# Mutating a nanobody against a Deinococcus HicA toxin

Target, a type II toxin-antitoxin system HicA family toxin from Deinococcus: MNRKAKLIAELLAFPTSMDFSDVQRVLEQHGFELRKVSGSHAIFTDGHLTLSIPTISGRVVKRTYLIQIAQALGLGGENE

Starting nanobody (VHH): EVQLVESGGGLVQAGGSLRLSCVASGIGASLYGMAWYRQPPGNERDWVATIFGSETAYADSVKGRFTVSRDNAKNTLYLQMNSLEPEDTATYYCWDILQDIWGQGTLVTVSS

Structure prediction before any mutation:
Amino acid sequence: MNRKAKLIAELLAFPTSMDFSDVQRVLEQHGFELRKVSGSHAIFTDGHLTLSIPTISGRVVKRTYLIQIAQALGLGGENE
Amino acid sequence: EVQLVESGGGLVQAGGSLRLSCVASGIGASLYGMAWYRQPPGNERDWVATIFGSETAYADSVKGRFTVSRDNAKNTLYLQMNSLEPEDTATYYCWDILQDIWGQGTLVTVSS
Repeated sequence: MNRKAKLIAELLAFPTSMDFSDVQRVLEQHGFELRKVSGSHAIFTDGHLTLSIPTISGRVVKRTYLIQIAQALGLGGENE
Repeated sequence: EVQLVESGGGLVQAGGSLRLSCVASGIGASLYGMAWYRQPPGNERDWVATIFGSETAYADSVKGRFTVSRDNAKNTLYLQMNSLEPEDTATYYCWDILQDIWGQGTLVTVSS
């Protein structure tokens, strides 16, 4: 299994937290770019959506935001 | 409030198969984001598989052997477990990710 698929599997396990670097790679794999870091928030965009992702000390992203990221990336279905 | 009830666990010989079920009930019950976790005897709860919308994901240790699926008409989540190994022995739990609700678990024992 390649690293891209392993990162998606890690995200979809919805752990209590995930390293920011791994979250960044998942977002970049889906066309998002890191625009800036504003305080504890990392700002990403793909040209259509802008995501403001809270971090803890720039190191980890907590589960509640991992769920929001999965939804924003369209990893879940619609209307189910 | 949502309730989850697992079933289908039991004793099976290595190489065998089992299908676990997790029935969701109650107001607001949905199978949009569901996962299976397992707790081997004396160990921590480990992730097994997730179904999130149309996406599925599996732990490396079960990939190719286990399949997660759901039947929305029956509000039932399934875990098809094939080519079972003794290390698959555990209590299996279903988890409603969005509601943060767990079932009570179903025991699977795989004998060598």

Numbering is sequential along each chain and follows no antibody scheme. Nothing here is measured: structures and outcomes alike are computed predictions.

The target site combines helical residues, including A9, L12, A13, R63, I67, A70 and Q71, with loop residues such as F14 and the stretch from L75 to E78. It offers hydrophobic side chains beside exposed backbone.

In the starting binder, framework Y37 and CDR2 T50 hydrogen-bond to the backbone of target A13 and L12, respectively. Framework W47 covers target A9 and A13, while CDR3 W95 and I97 meet target F14.

## Mutant 1

I'd call F52N with L98Y a heavy loser in predicted binding against the starting design. Binder F52, in CDR2, lies against target L12, F14, A70, Q71 and L75, a largely nonpolar patch that probably suits asparagine poorly. The mutant has no reliable pose, so neither mutation can be blamed alone.

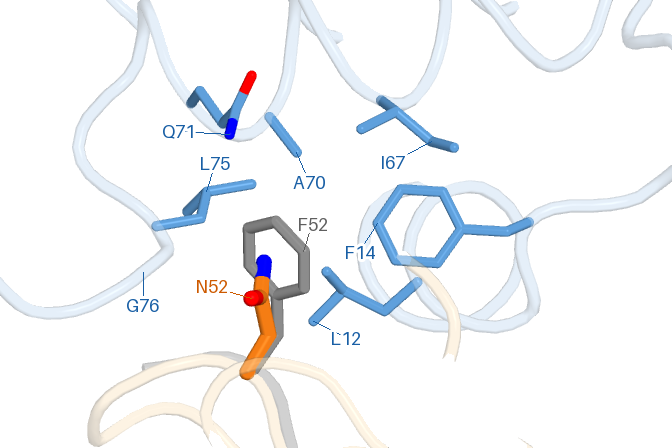
F52N overlaid on the earlier pose near target L12, F14 and L75, with the old side chain gray, the new one orange and target residues blue. These views use one predicted model apiece and draw its polar contacts as dashes; the description keeps to bonds found in a majority of the models.

## Mutant 2

The complex with the F52L, E55T variant is predicted to be far tighter than the starting one. Binder L52 gives up phenylalanine's broad contacts and rests on target G76. Where E55 only leaned on target L75, T55 hydrogen-bonds to its backbone and touches target G76. Binder S54 also gains a bond to the target G76 backbone. This pairing of CDR2 with the target loop plausibly explains the gain. Both mutations carry forward as the current lead.

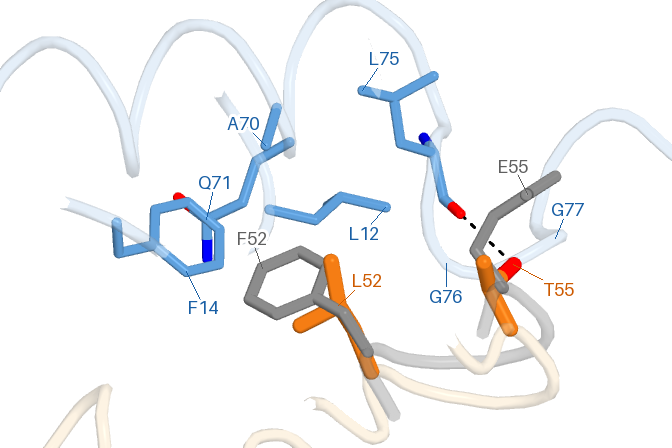
F52L and E55T beside target L12, F14, L75 and G76.

## Mutant 3

The binder bearing Y32F and T55H is expected to stick far worse than the current lead. F32, in CDR1, lacks the hydroxyl available for Y32's bond to target E78, and histidine may be too bulky to copy T55's bond to target L75. No dependable pose emerges to separate these explanations.

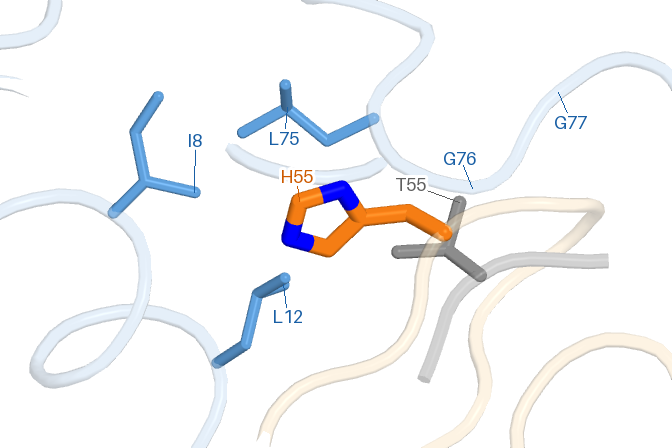
T55H near target L12, L75 and G76.

## Mutant 4

Annotation // G33A, I97V, L98Y // predicted to be a better binder. In CDR3, L98 only grazed target I67 and Q71, whereas Y98 lies against I67 and hydrogen-bonds to Q71. Binder V97 still meets target F14 and I67, L52 picks up target L75, and position 33 makes no lasting contact before or after. Tyrosine's ring and hydroxyl are a plausible cause, though not an isolated one. All three mutations join the current lead.

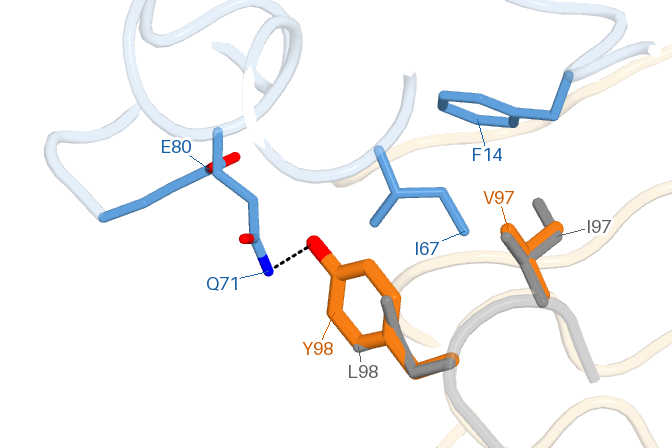
I97V and L98Y with target F14, I67 and Q71.

## Mutant 5

Combining L52F, T56I and V97I has essentially no effect on predicted binding. Binder F52 adds contacts with target L12, F14 and A70, I97 matches valine's partners, and position 56 stays off the interface. The contacts don't explain why the extra packing earns nothing. The current lead stays.

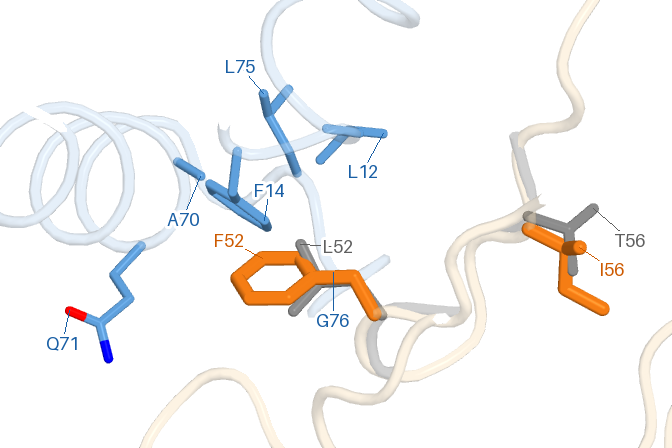
L52F and T56I with target L12, F14, A70 and L75.

## Mutant 6

I'd call T50V, G53Q and S54F a losing set for predicted binding, by a wide margin. The binder adopts a different pose. V50 touches target F14 and lacks threonine's bond to target L12, while Q53 loses glycine's faint contact with target G76. F54 lies along target G74, G76 and G77 without serine's hydrogen bonds. Nonpolar contact seems a poor substitute for these polar anchors.

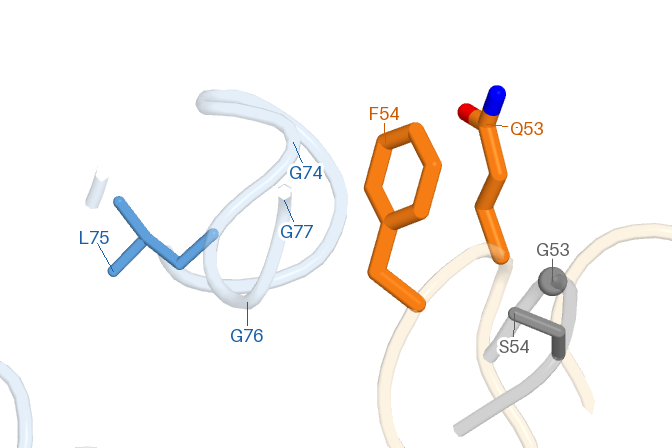
S54F and G53Q near target G74 to G77, with the old binder overlaid on the new pose.

## Mutant 7

The complex with the L52N, G53V, T55S variant is modelled as much weaker than the current lead's, with no settled pose. Serine keeps a hydroxyl, so I suspect the loss of leucine against target L75 and G76, or valine restricting the CDR2 turn.

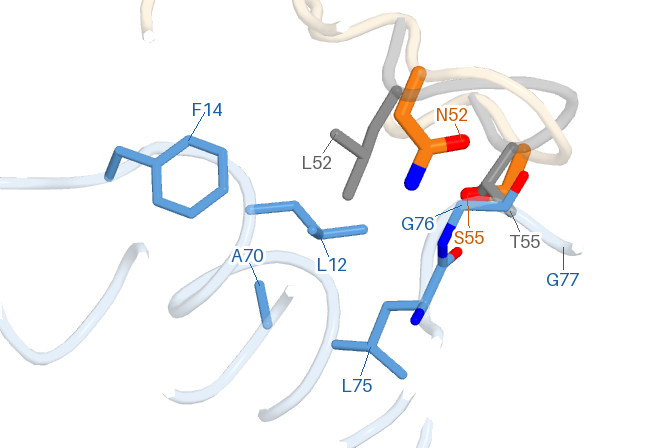
L52N and T55S overlaid on the earlier pose near target L75 and G76.

## Mutant 8

The binder bearing T50M and S54Y is predicted to hold the target far less well than the current lead, and cannot be placed reliably. Binder T50 and S54 bond to the backbone of target L12 and G76, respectively. Larger side chains probably prevent so close an approach.

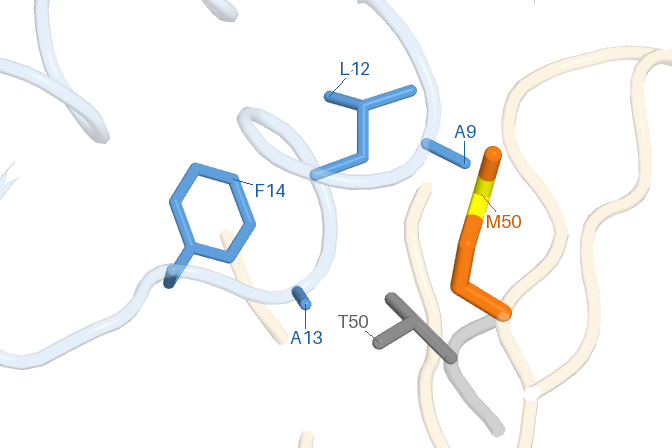
T50M beside target A9, L12, A13 and F14.

## Mutant 9

Annotation // L52Y, D100S // expected to be a far worse binder. Binder D100 only brushes target R63, though its charge could still help. Since phenylalanine fits at 52, tyrosine's hydroxyl may be unwelcome in that nonpolar patch. The pose is too uncertain to tell.

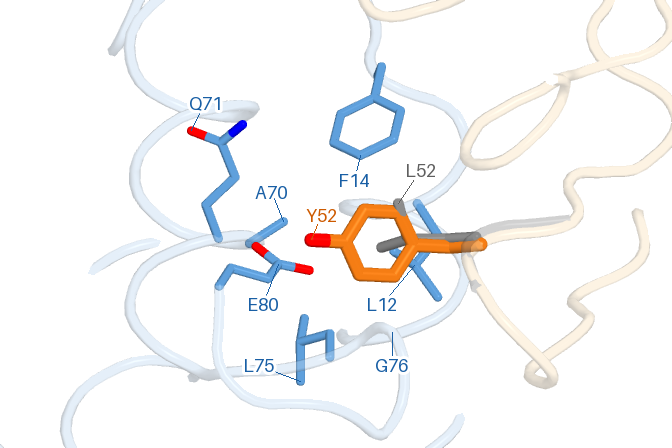
L52Y overlaid on the earlier pose near target L12, F14 and L75.

## Mutant 10

Combining L52F, T55I and V97I weakens predicted binding. F52 and I97 make the same contacts as in neutral mutant 5, which points to position 55, although that mutant also carried T56I. Isoleucine reaches target L12 but has no hydroxyl, and the bond to the target L75 backbone disappears.

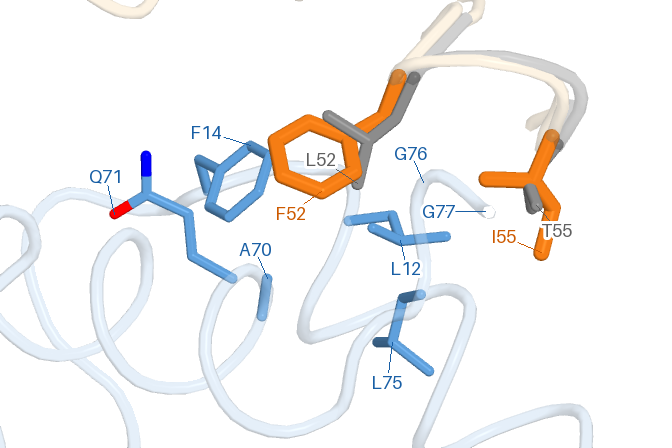
L52F and T55I with target L12, F14, L75 and G76.

## Mutant 11

I'd call L52F with T55E a loser for predicted binding. Both restore starting residues. Binder F52 again packs broadly, but E55 merely skims target L12, L75 and G76. The backbone bond is lost again, suggesting that T55 matters more than the choice of leucine or phenylalanine at 52.

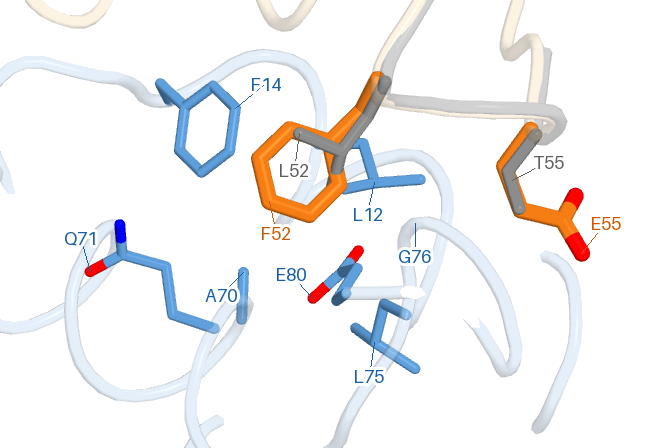
L52F and T55E with target L12, Q71, L75 and G76.

## Mutant 12

The complex with the T50I, L52Y, Y98N variant is computed to be far looser than the current lead's, and its geometry is unresolved. Isoleucine lacks the hydroxyl for bonding to target L12, Y52 brings one toward a nonpolar patch, and asparagine has no ring to cover target I67. Any of these could contribute.

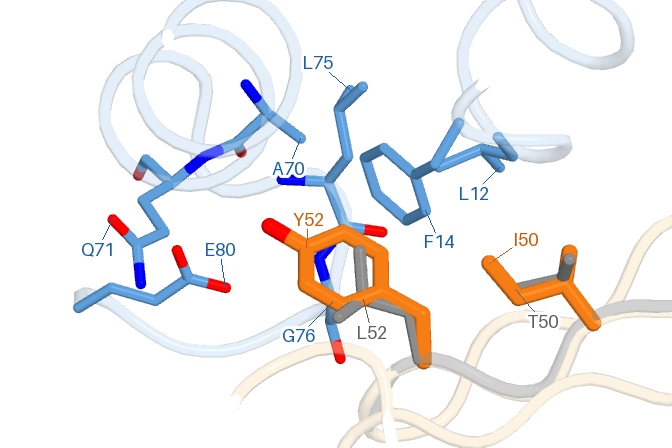
L52Y and T50I overlaid on the earlier pose near target L12, F14 and L75.

## Mutant 13

The binder bearing T50W, S54Y and Y98S is expected to stick much worse than the current lead. No convincing pose forms. Large rings may crowd the target backbone at L12 and G76, while binder S98 is probably too short to span target I67 and Q71.

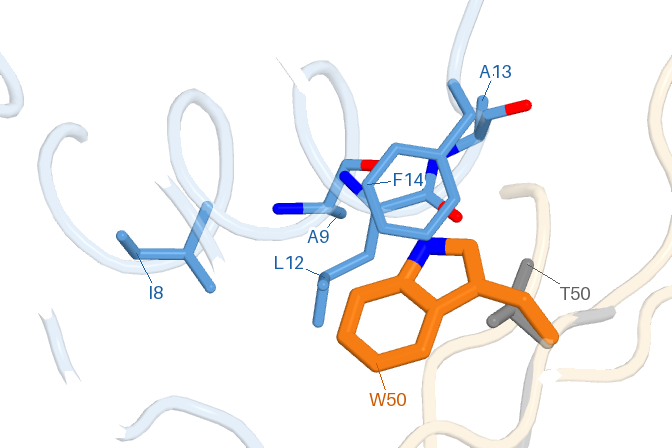
T50W overlaid on the earlier pose near target A9, L12 and A13.

## Mutant 14

Annotation // T50V, L52Y, S54D // predicted to be a much worse binder. Valine keeps threonine's shape but not its hydroxyl for target L12. Aspartate's side chain cannot donate a hydrogen bond to target G76 as serine's can, and Y52 remains suspect. Without a trustworthy pose, these are only inferences.

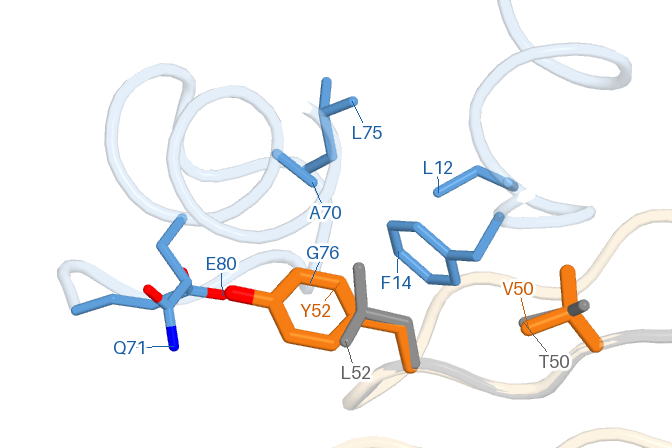
L52Y and T50V overlaid on the earlier pose near target L12, L75 and G76.

## Mutant 15

Y32F with S54T leaves predicted binding about unchanged. Binder T54 preserves serine's main-chain and side-chain bonding to target G76, so either small hydroxyl residue appears to serve. Y32 only grazes target G76 and E78 in the current lead, and F32 rests on target E80 instead. Neither mutation is kept.

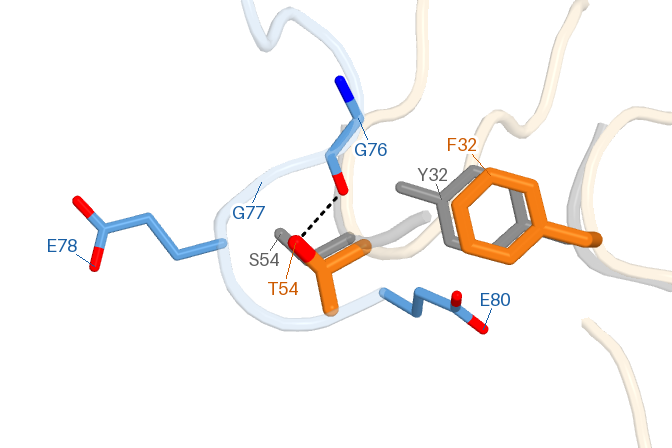
S54T and Y32F with target G76, E78 and E80.

## Mutant 16

I'd call T50P with L52I a severe loser in modelled binding, with no credible pose. Proline removes the hydroxyl facing target L12 and may distort the binder's strand. Isoleucine's different branching could also disturb the fit against target L75 and G76.

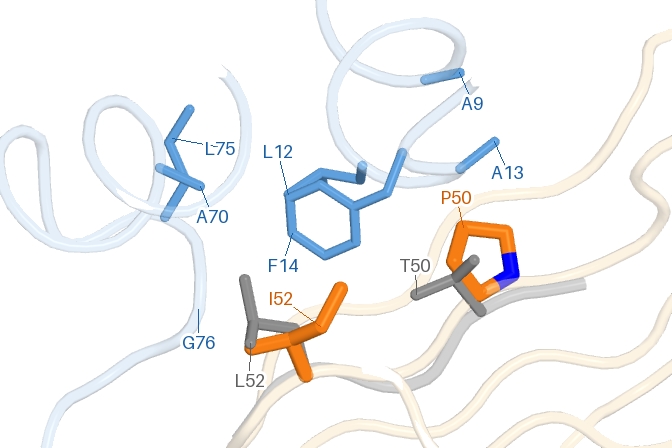
L52I and T50P with target L12, F14, L75 and G76.

## Mutant 17

The complex with the Y32D, G53N variant is predicted to be less tight than the current lead's. Binder D32 makes no lasting contact. N53 settles on target G76, but neighbouring L52 loses target L75. A side chain at 53 may displace CDR2, though losing the ring at 32 could matter too.

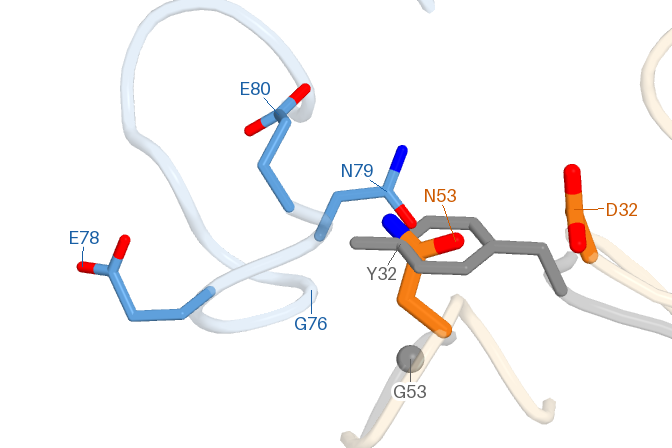
G53N and Y32D with target G76, E78 and E80.

## Mutant 18

The binder bearing V97S and Y98F is expected to grip far worse than the current lead. The pose shifts: S97 leaves target F14 and I67 and only brushes target Q68 and Q71, while F98 has no steady partner. Binder W47 loses target A9, and new contacts from T50, L52 and W95 do not compensate. The nonpolar side chain at 97, the hydroxyl at 98, or both probably hold CDR3 in place.

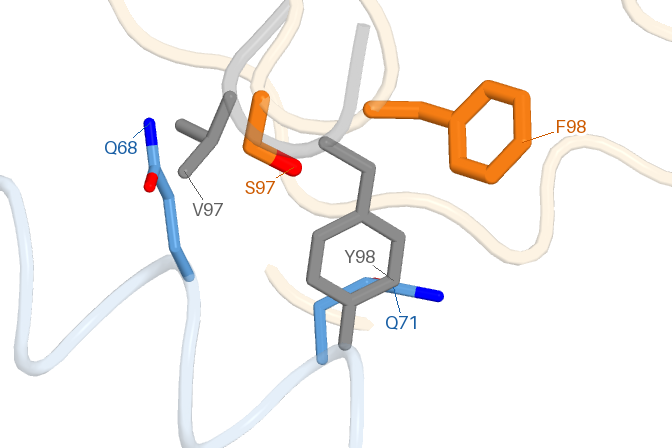
V97S and Y98F near target Q68 and Q71, with the old binder overlaid on the new pose.

## Mutant 19

Annotation // Y32F, T50E, T55H // computed to be a far worse binder. Its placement is uncertain. Y32F is tolerated in mutant 15, so suspicion falls on replacing the threonines that bond to the backbone of target L12 and L75.

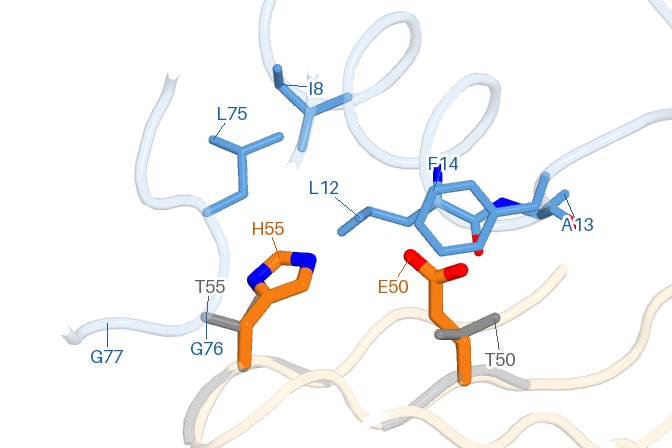
T50E and T55H overlaid on the earlier pose near target L12, L75 and G76.

## What this target wants

The best design is mutant 4, carrying G33A, F52L, E55T, I97V and L98Y relative to the start. Its interface is confidently modelled, and it is predicted to bind far better than the starting nanobody.

Final sequence: EVQLVESGGGLVQAGGSLRLSCVASGIGASLYAMAWYRQPPGNERDWVATILGSTTAYADSVKGRFTVSRDNAKNTLYLQMNSLEPEDTATYYCWDVYQDIWGQGTLVTVSS

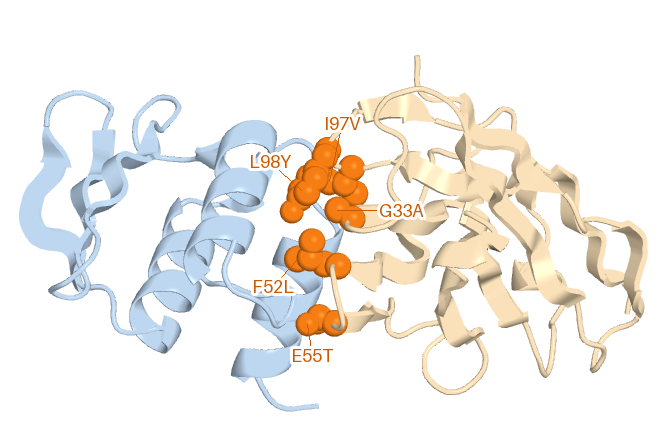
The final complex, with the target pale blue, the binder pale orange and side chains that differ from the start as orange spheres.

The predictions favor small hydroxyl residues in CDR2 that bond to the target backbone: binder T50 to target L12, S54 or T54 to target G76, and T55 to target L75. Between them, they favor leucine or phenylalanine at 52 and glycine at 53.

In CDR3, they favor valine or isoleucine at 97 against target F14 and I67, and tyrosine at 98 against target I67 and Q71. Binder Y37, W47 and A57 sit along the target helix from A9 to A13, and W95 covers target F14 and R63, but these positions remain untested.

Most evidence comes from combined mutations, so individual blame is tentative. Still, the predictions argue against replacing T50 or G53, putting asparagine or tyrosine at 52, placing bulky or charged residues at 54 or 55, and stripping 97 and 98 of their nonpolar contact and hydrogen bond.